The target is zebrafish 8-oxo-dGDP phosphatase NUDT18: MDSQSSILEENLEKILRGEGLEFDSVAEQVDPVTLRKNVCYIVGAVIFNSKEEVLMVQEAKRECYGRWYLPAGRMEECESILEALQREVREEAGIDCQPITLLLVQEQGPRWVRFIFLAEETGGSLKTTAEADDESLQAHWWDRKSPLPLRAHDILSLIDAGLKYRRNPWFPVTQPVDFPCHVVCQRLFLTFISSRADADDRLWLLMSNNNTSHHPRLPIVVSFRTYISKAVSKLIEDCMPSSYISVHIRGILGVQHNGRIPGKTDGICFNTLVLLENTEEGAEIGSPPSLETDCYRWQEVTNQGLKAKIIERIKDGSVLPFQSL

The starting design is a 111-residue minibinder: SEKVRIAIIVEGSPEEIREFLKRVEEIARGLPLWVVTFGEGNYVWIMIRGDPEEVAKLALEILRIAAELGLKVEVEIEVDDPEKALEIAKEAIELAKKHGIDEVEIHIQVP

The site combines a target strand, Y244 to I249, with a neighbouring helix bearing K230, V232, S233, I236 and E237. The binder's second strand pairs with the target strand through backbone hydrogen bonds and presents V36 and F38 toward the helix. Its third strand and first helix add flanking contacts.

All structures and effects here are computed, and no binding has been measured. Each step edits the binder and is compared with the reference, the best design so far.

## Step 1: Positions 7, 36 and 39

Could A7V+V36Y+G39W weaken the interaction with the target? Yes, it is predicted to weaken it greatly. In the reference, binder V36 nestles against target I236 and V247, G39 grazes target V247, and A7, in the first strand, makes no lasting contact. The variant cannot be placed reliably. Two new aromatic rings may crowd the pairing strand, but no edit can be blamed alone.

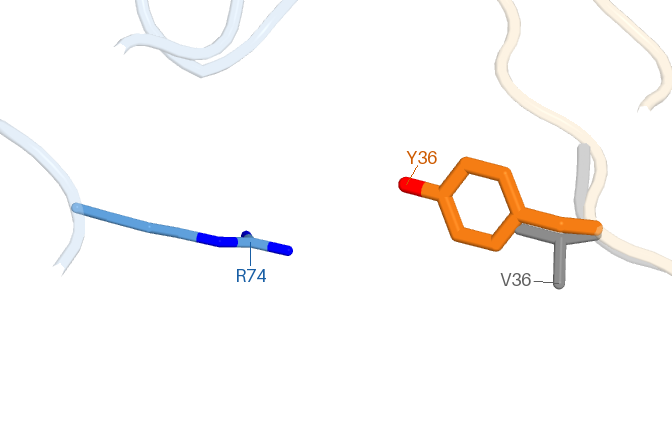
V36Y near target R74, with the old binder laid onto the new pose (old side chain gray, new one orange, target blue). Dashes in these pictures mark polar contacts in a single prediction; the text goes by what most predictions agree on, which may be fewer bonds.

## Step 2: Positions 7, 109 and 111

How does A7T+Q109R+P111E look for binding? Promising: predicted binding improves, and this becomes the reference. Binder position 7 stays out of contact. At the binder's tail, R109 brings a like charge near target R225, which Q109 only brushed, and E111 largely gives up proline's contact with that residue. Binder W34 gains contact with target S233, but these changes do not readily explain the improvement.

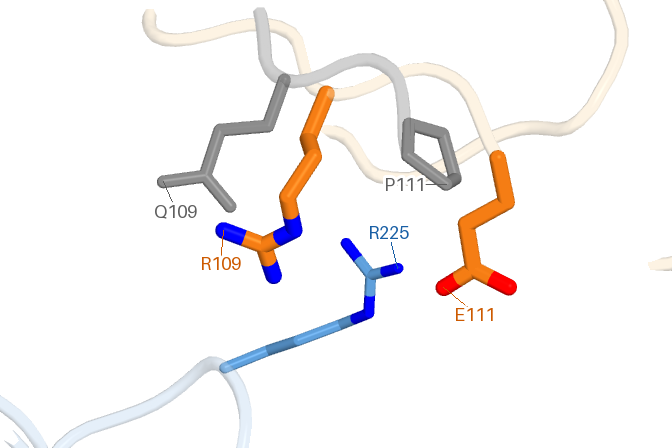
P111E and Q109R beside target R225.

## Step 3: Position 34 and the tail

True or false: W34Y+R109Q+E111P would outperform the reference in binding the target. False, it is predicted to fall far short. Binder W34, on the second strand, lies against target S233 and E237, whereas the variant has no dependable binding mode. The smaller ring may cover this helix less well, although the two tail reversions could also contribute.

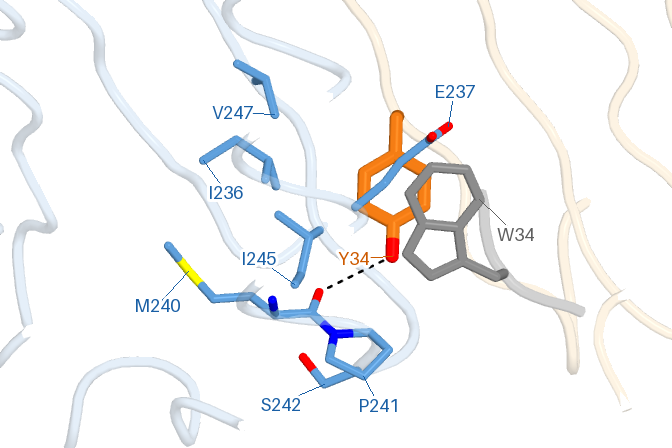
W34Y with target I236, E237, M240 and P241, the old binder overlaid on the new pose.

## Step 4: The first helix and the tail

Is A28G+R109Q+E111P expected to increase affinity for the target? No; a large decrease is expected. Binder A28 rests against target Y244 in the reference, and the variant's placement is uncertain. Glycine removes the contacting methyl group and tends to loosen helices, a plausible cost that again cannot be separated from the tail reversions.

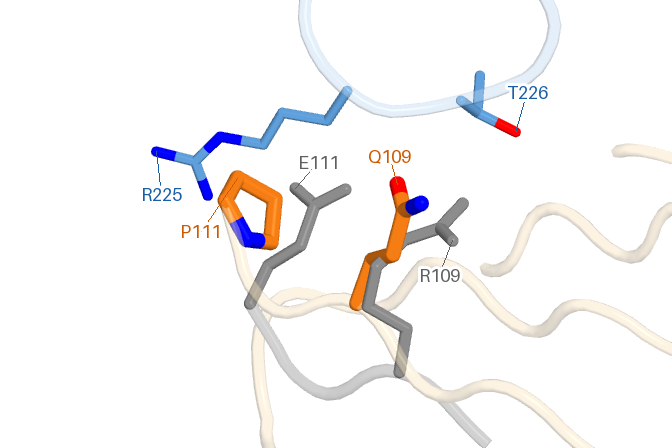
R109Q and E111P near target R225 and T226.

## Step 5: Positions 37 and 38

If T37L+F38N were adopted, would it be worth keeping? No, modelled binding declines sharply. Binder T37 pairs with the backbone of target I245 and V247 and hydrogen-bonds to target S246. Binder F38 sits among target K230, V232, S233, V247 and I249. No convincing complex emerges after the edits. Leucine lacks threonine's hydroxyl and strand-favoring branching, and asparagine probably suits the largely nonpolar pocket poorly.

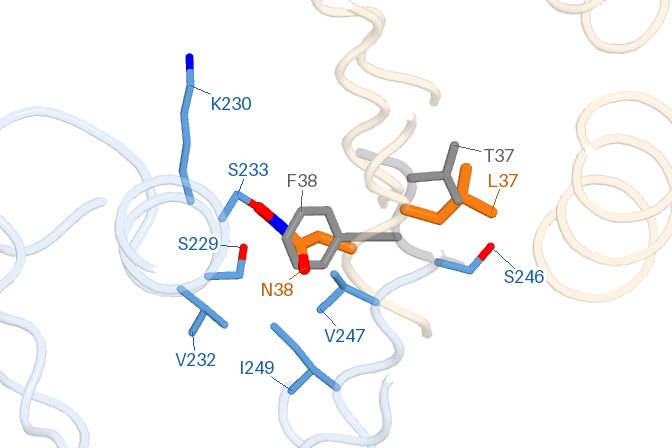
F38N and T37L with target K230, V232, S233, S246, V247 and I249.

## Step 6: Positions 36 and 38

In terms of binding, is V36F+F38S an improvement or a regression? Neither; it is predicted to perform on par, so the reference stays. Where binder V36 touches target V247, F36 also reaches target V232, S233 and I249, former partners of F38. Binder S38 hydrogen-bonds to target S229 and K230, and the pose shifts. The new ring seems to stand in for the lost one.

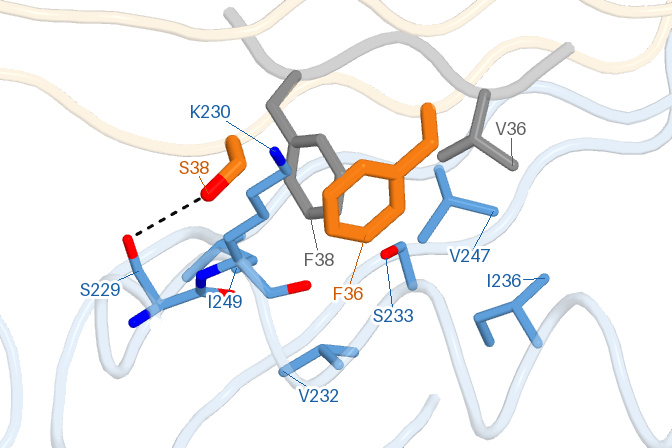
F38S and V36F with target S229, K230, V232, S233, V247 and I249.

## Step 7: Position 45

Could W45A weaken the interaction? Yes, the computed loss is severe. Binder W45, on the third strand, leans on target K230 and S324, and with alanine there the binder finds no reliable position. This lone edit shows that the side chain matters to the prediction, perhaps because its broad ring covers the lysine's hydrocarbon stem or supports the binder's own sheet.

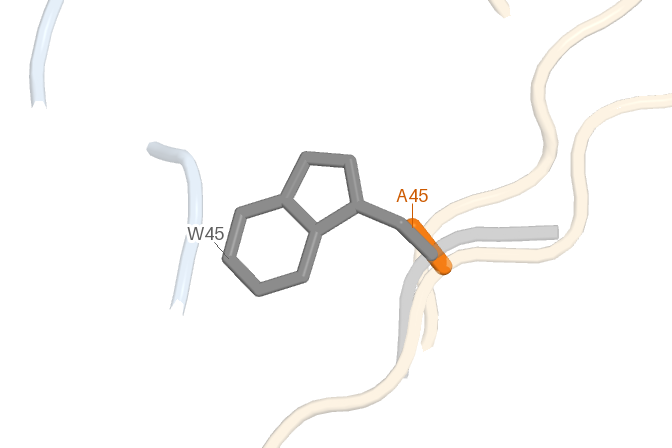
W45A, with the old binder superimposed on the new pose.

## Step 8: Positions 38 and 43

How does F38I+Y43R look for binding? Promising: modelled binding improves, and both edits join the reference. Binder I38 keeps phenylalanine's contacts with target K230, S233, V247 and I249. On the third strand, Y43 has no regular partner, whereas R43 hydrogen-bonds to the backbone of target S324 and L325. Binder G39 also gains a backbone bond to target V247. Arginine's reach and isoleucine's preference for strands may both help.

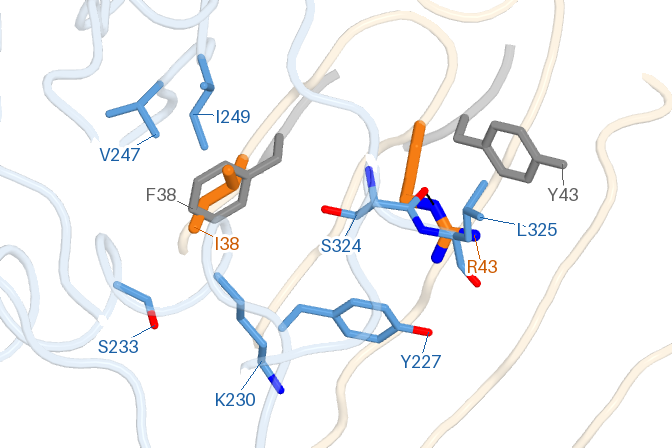
F38I and Y43R with target K230, S233, V247, I249, S324 and L325.

## Step 9: Positions 5, 31 and 39

True or false: R5Y+L31N+G39V would bind better than the reference. False, the two are predicted to roughly tie, and the edits are dropped. In the binder's first strand, Y5 forfeits arginine's salt bridge to target E237, while loop residue N31 loses leucine's faint contact with target S243. Binder V39 keeps the strand pairing and adds packing against target H248. Gains and losses may cancel.

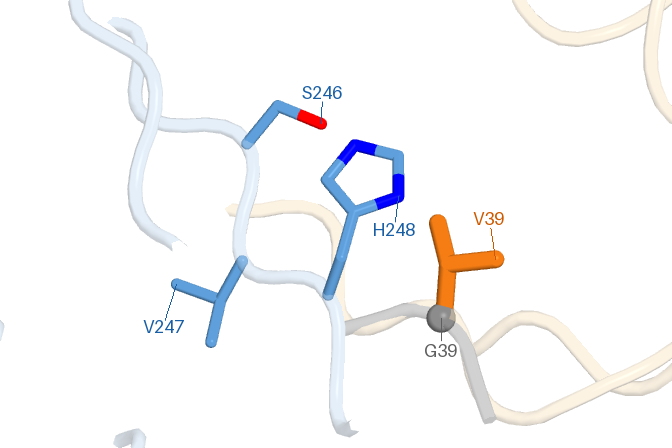
G39V beside target S246, V247 and H248.

## Step 10: Position 36

Is V36D expected to increase the binder's affinity? No; a steep drop is expected. Binder V36 presses against target I236, and the aspartate variant yields no trustworthy complex. The likely reason is the cost of stripping water from a charged group to set it against a hydrophobic side chain.

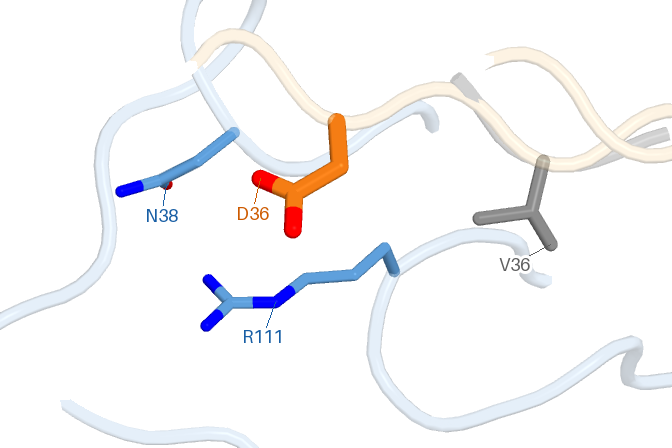
V36D near target N38 and R111, the old binder overlaid on the new pose.

## Step 11: Position 38

Would I38Y be worth keeping for binding purposes? No, predicted binding declines heavily. Binder I38 fits between target K230, S233, V247 and I249, while the tyrosine variant cannot be positioned with confidence. Since earlier references accommodate phenylalanine here, the trouble may be the added length and polarity of the hydroxyl.

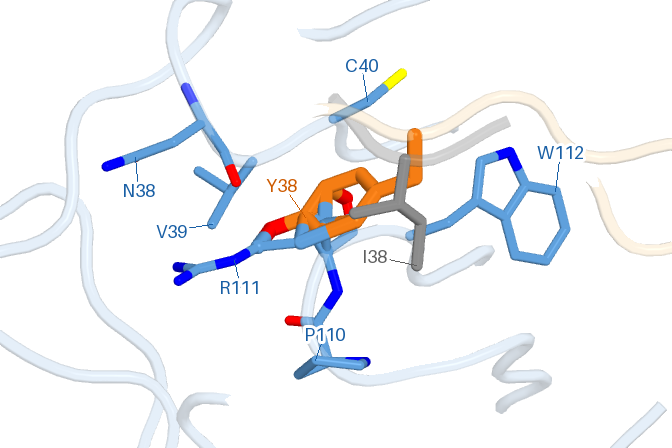
I38Y near target N38, V39, C40, P110, R111 and W112, the old binder laid onto the new pose.

## Step 12: Positions 34 and 38

Is W34Y+I38F an improvement or a regression in binding? A large regression, as modelled. Binder Y34 keeps tryptophan's contact with target E237 and adds others, including hydrogen bonds to the backbone of target I236 and M240. F38 occupies much the same pocket as I38. However, binder V36 leaves target I236, and G39 loses its backbone bonds to target V247 and I249. Disrupted strand pairing may outweigh the new contacts, though neither edit is isolated.

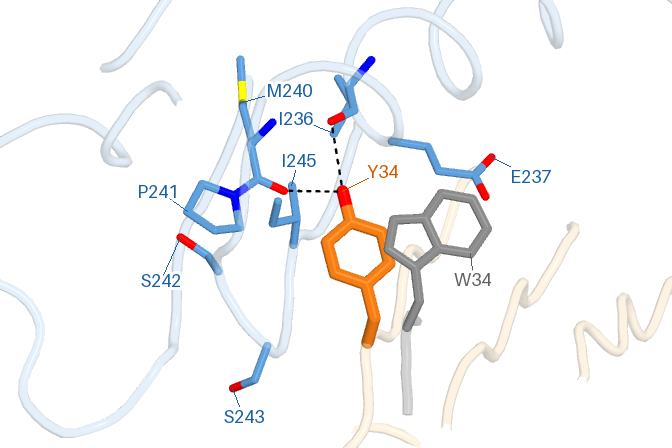
W34Y with target I236, E237, M240, P241, S242 and I245.

## Step 13: Positions 37, 39 and 47

Could T37V+G39R+M47E weaken the interaction? Unlikely; it is predicted to strengthen it, and the variant becomes the reference. Binder V37 loses threonine's hydrogen bond to target S246 but preserves the packing and backbone pairing. R39 also stays paired and adds contact with target H248. Where binder M47 simply touches target K230 and S233, E47 forms a salt bridge with the first and a hydrogen bond with the second. That polar match may help, but the three edits share the credit.

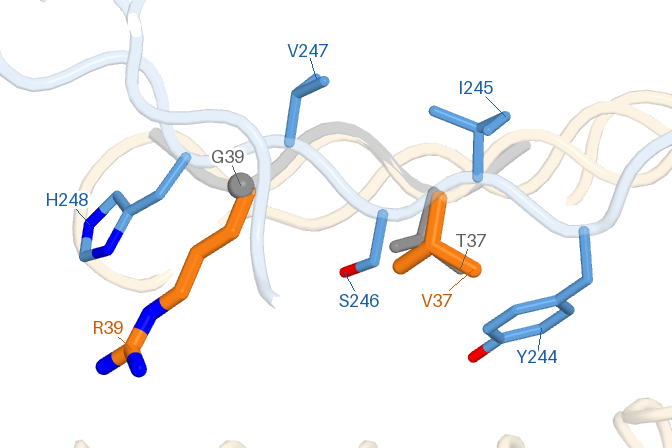
T37V and G39R along target Y244, I245, S246, V247 and H248.

## Step 14: Positions 38, 39 and 49

How does I38Y+R39L+R49F look for binding? Poor; predicted binding deteriorates, and the reference stands. Binder Y38 stays in the pocket and hydrogen-bonds to target K230 and S233, but L39 loses arginine's backbone pairing and its contact with target H248. On the third strand, F49 merely rests against target E237, where R49 forms a salt bridge. The new bonds apparently fail to repay these losses.

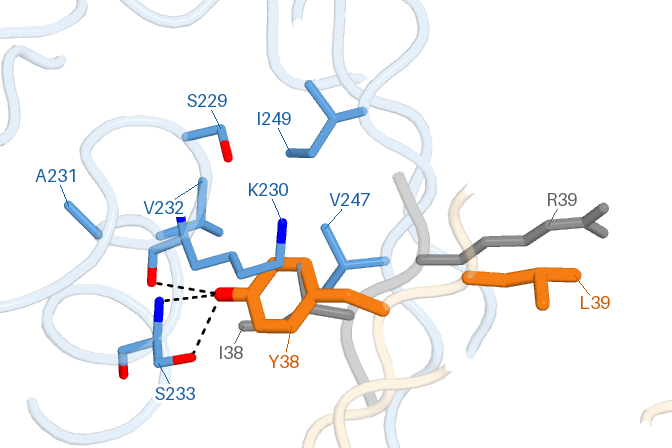
I38Y and R39L with target K230, V232, S233, V247 and I249.

## The design and its site

The best design overall comes from step 13 and is predicted to bind far better than the start. It carries A7T+T37V+F38I+G39R+Y43R+M47E+Q109R+P111E.

Its sequence is: SEKVRITIIVEGSPEEIREFLKRVEEIARGLPLWVVVIREGNRVWIEIRGDPEEVAKLALEILRIAAELGLKVEVEIEVDDPEKALEIAKEAIELAKKHGIDEVEIHIRVE

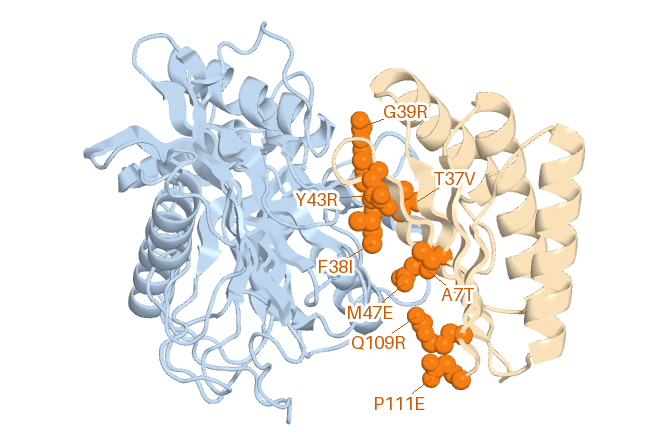
The final complex, with the target pale blue, the binder pale orange and side chains that differ from the start as orange spheres.

What does this target want from a binder? The predictions favor a strand whose positions 35, 37 and 39 pair with the backbone of target I245, V247 and I249. Between them, they favor hydrophobic side chains at binder positions 36 and 38, valine and isoleucine in the best design. Tryptophans at binder positions 34 and 45 flank this core, with the clearest evidence for W45.

Around the core, the favored design uses charged side chains: R43 for the target's terminal backbone, E47 for target K230 and S233, and R5 and R49 for target E237. None of these is tested alone.

The predictions argue against aspartate at binder position 36, tyrosine at 38 and alanine at 45. Combined edits also cast doubt on tyrosine at 34, on a small polar residue at 38 unless a neighbour fills its pocket, and on changes that undo the backbone pairing at 39.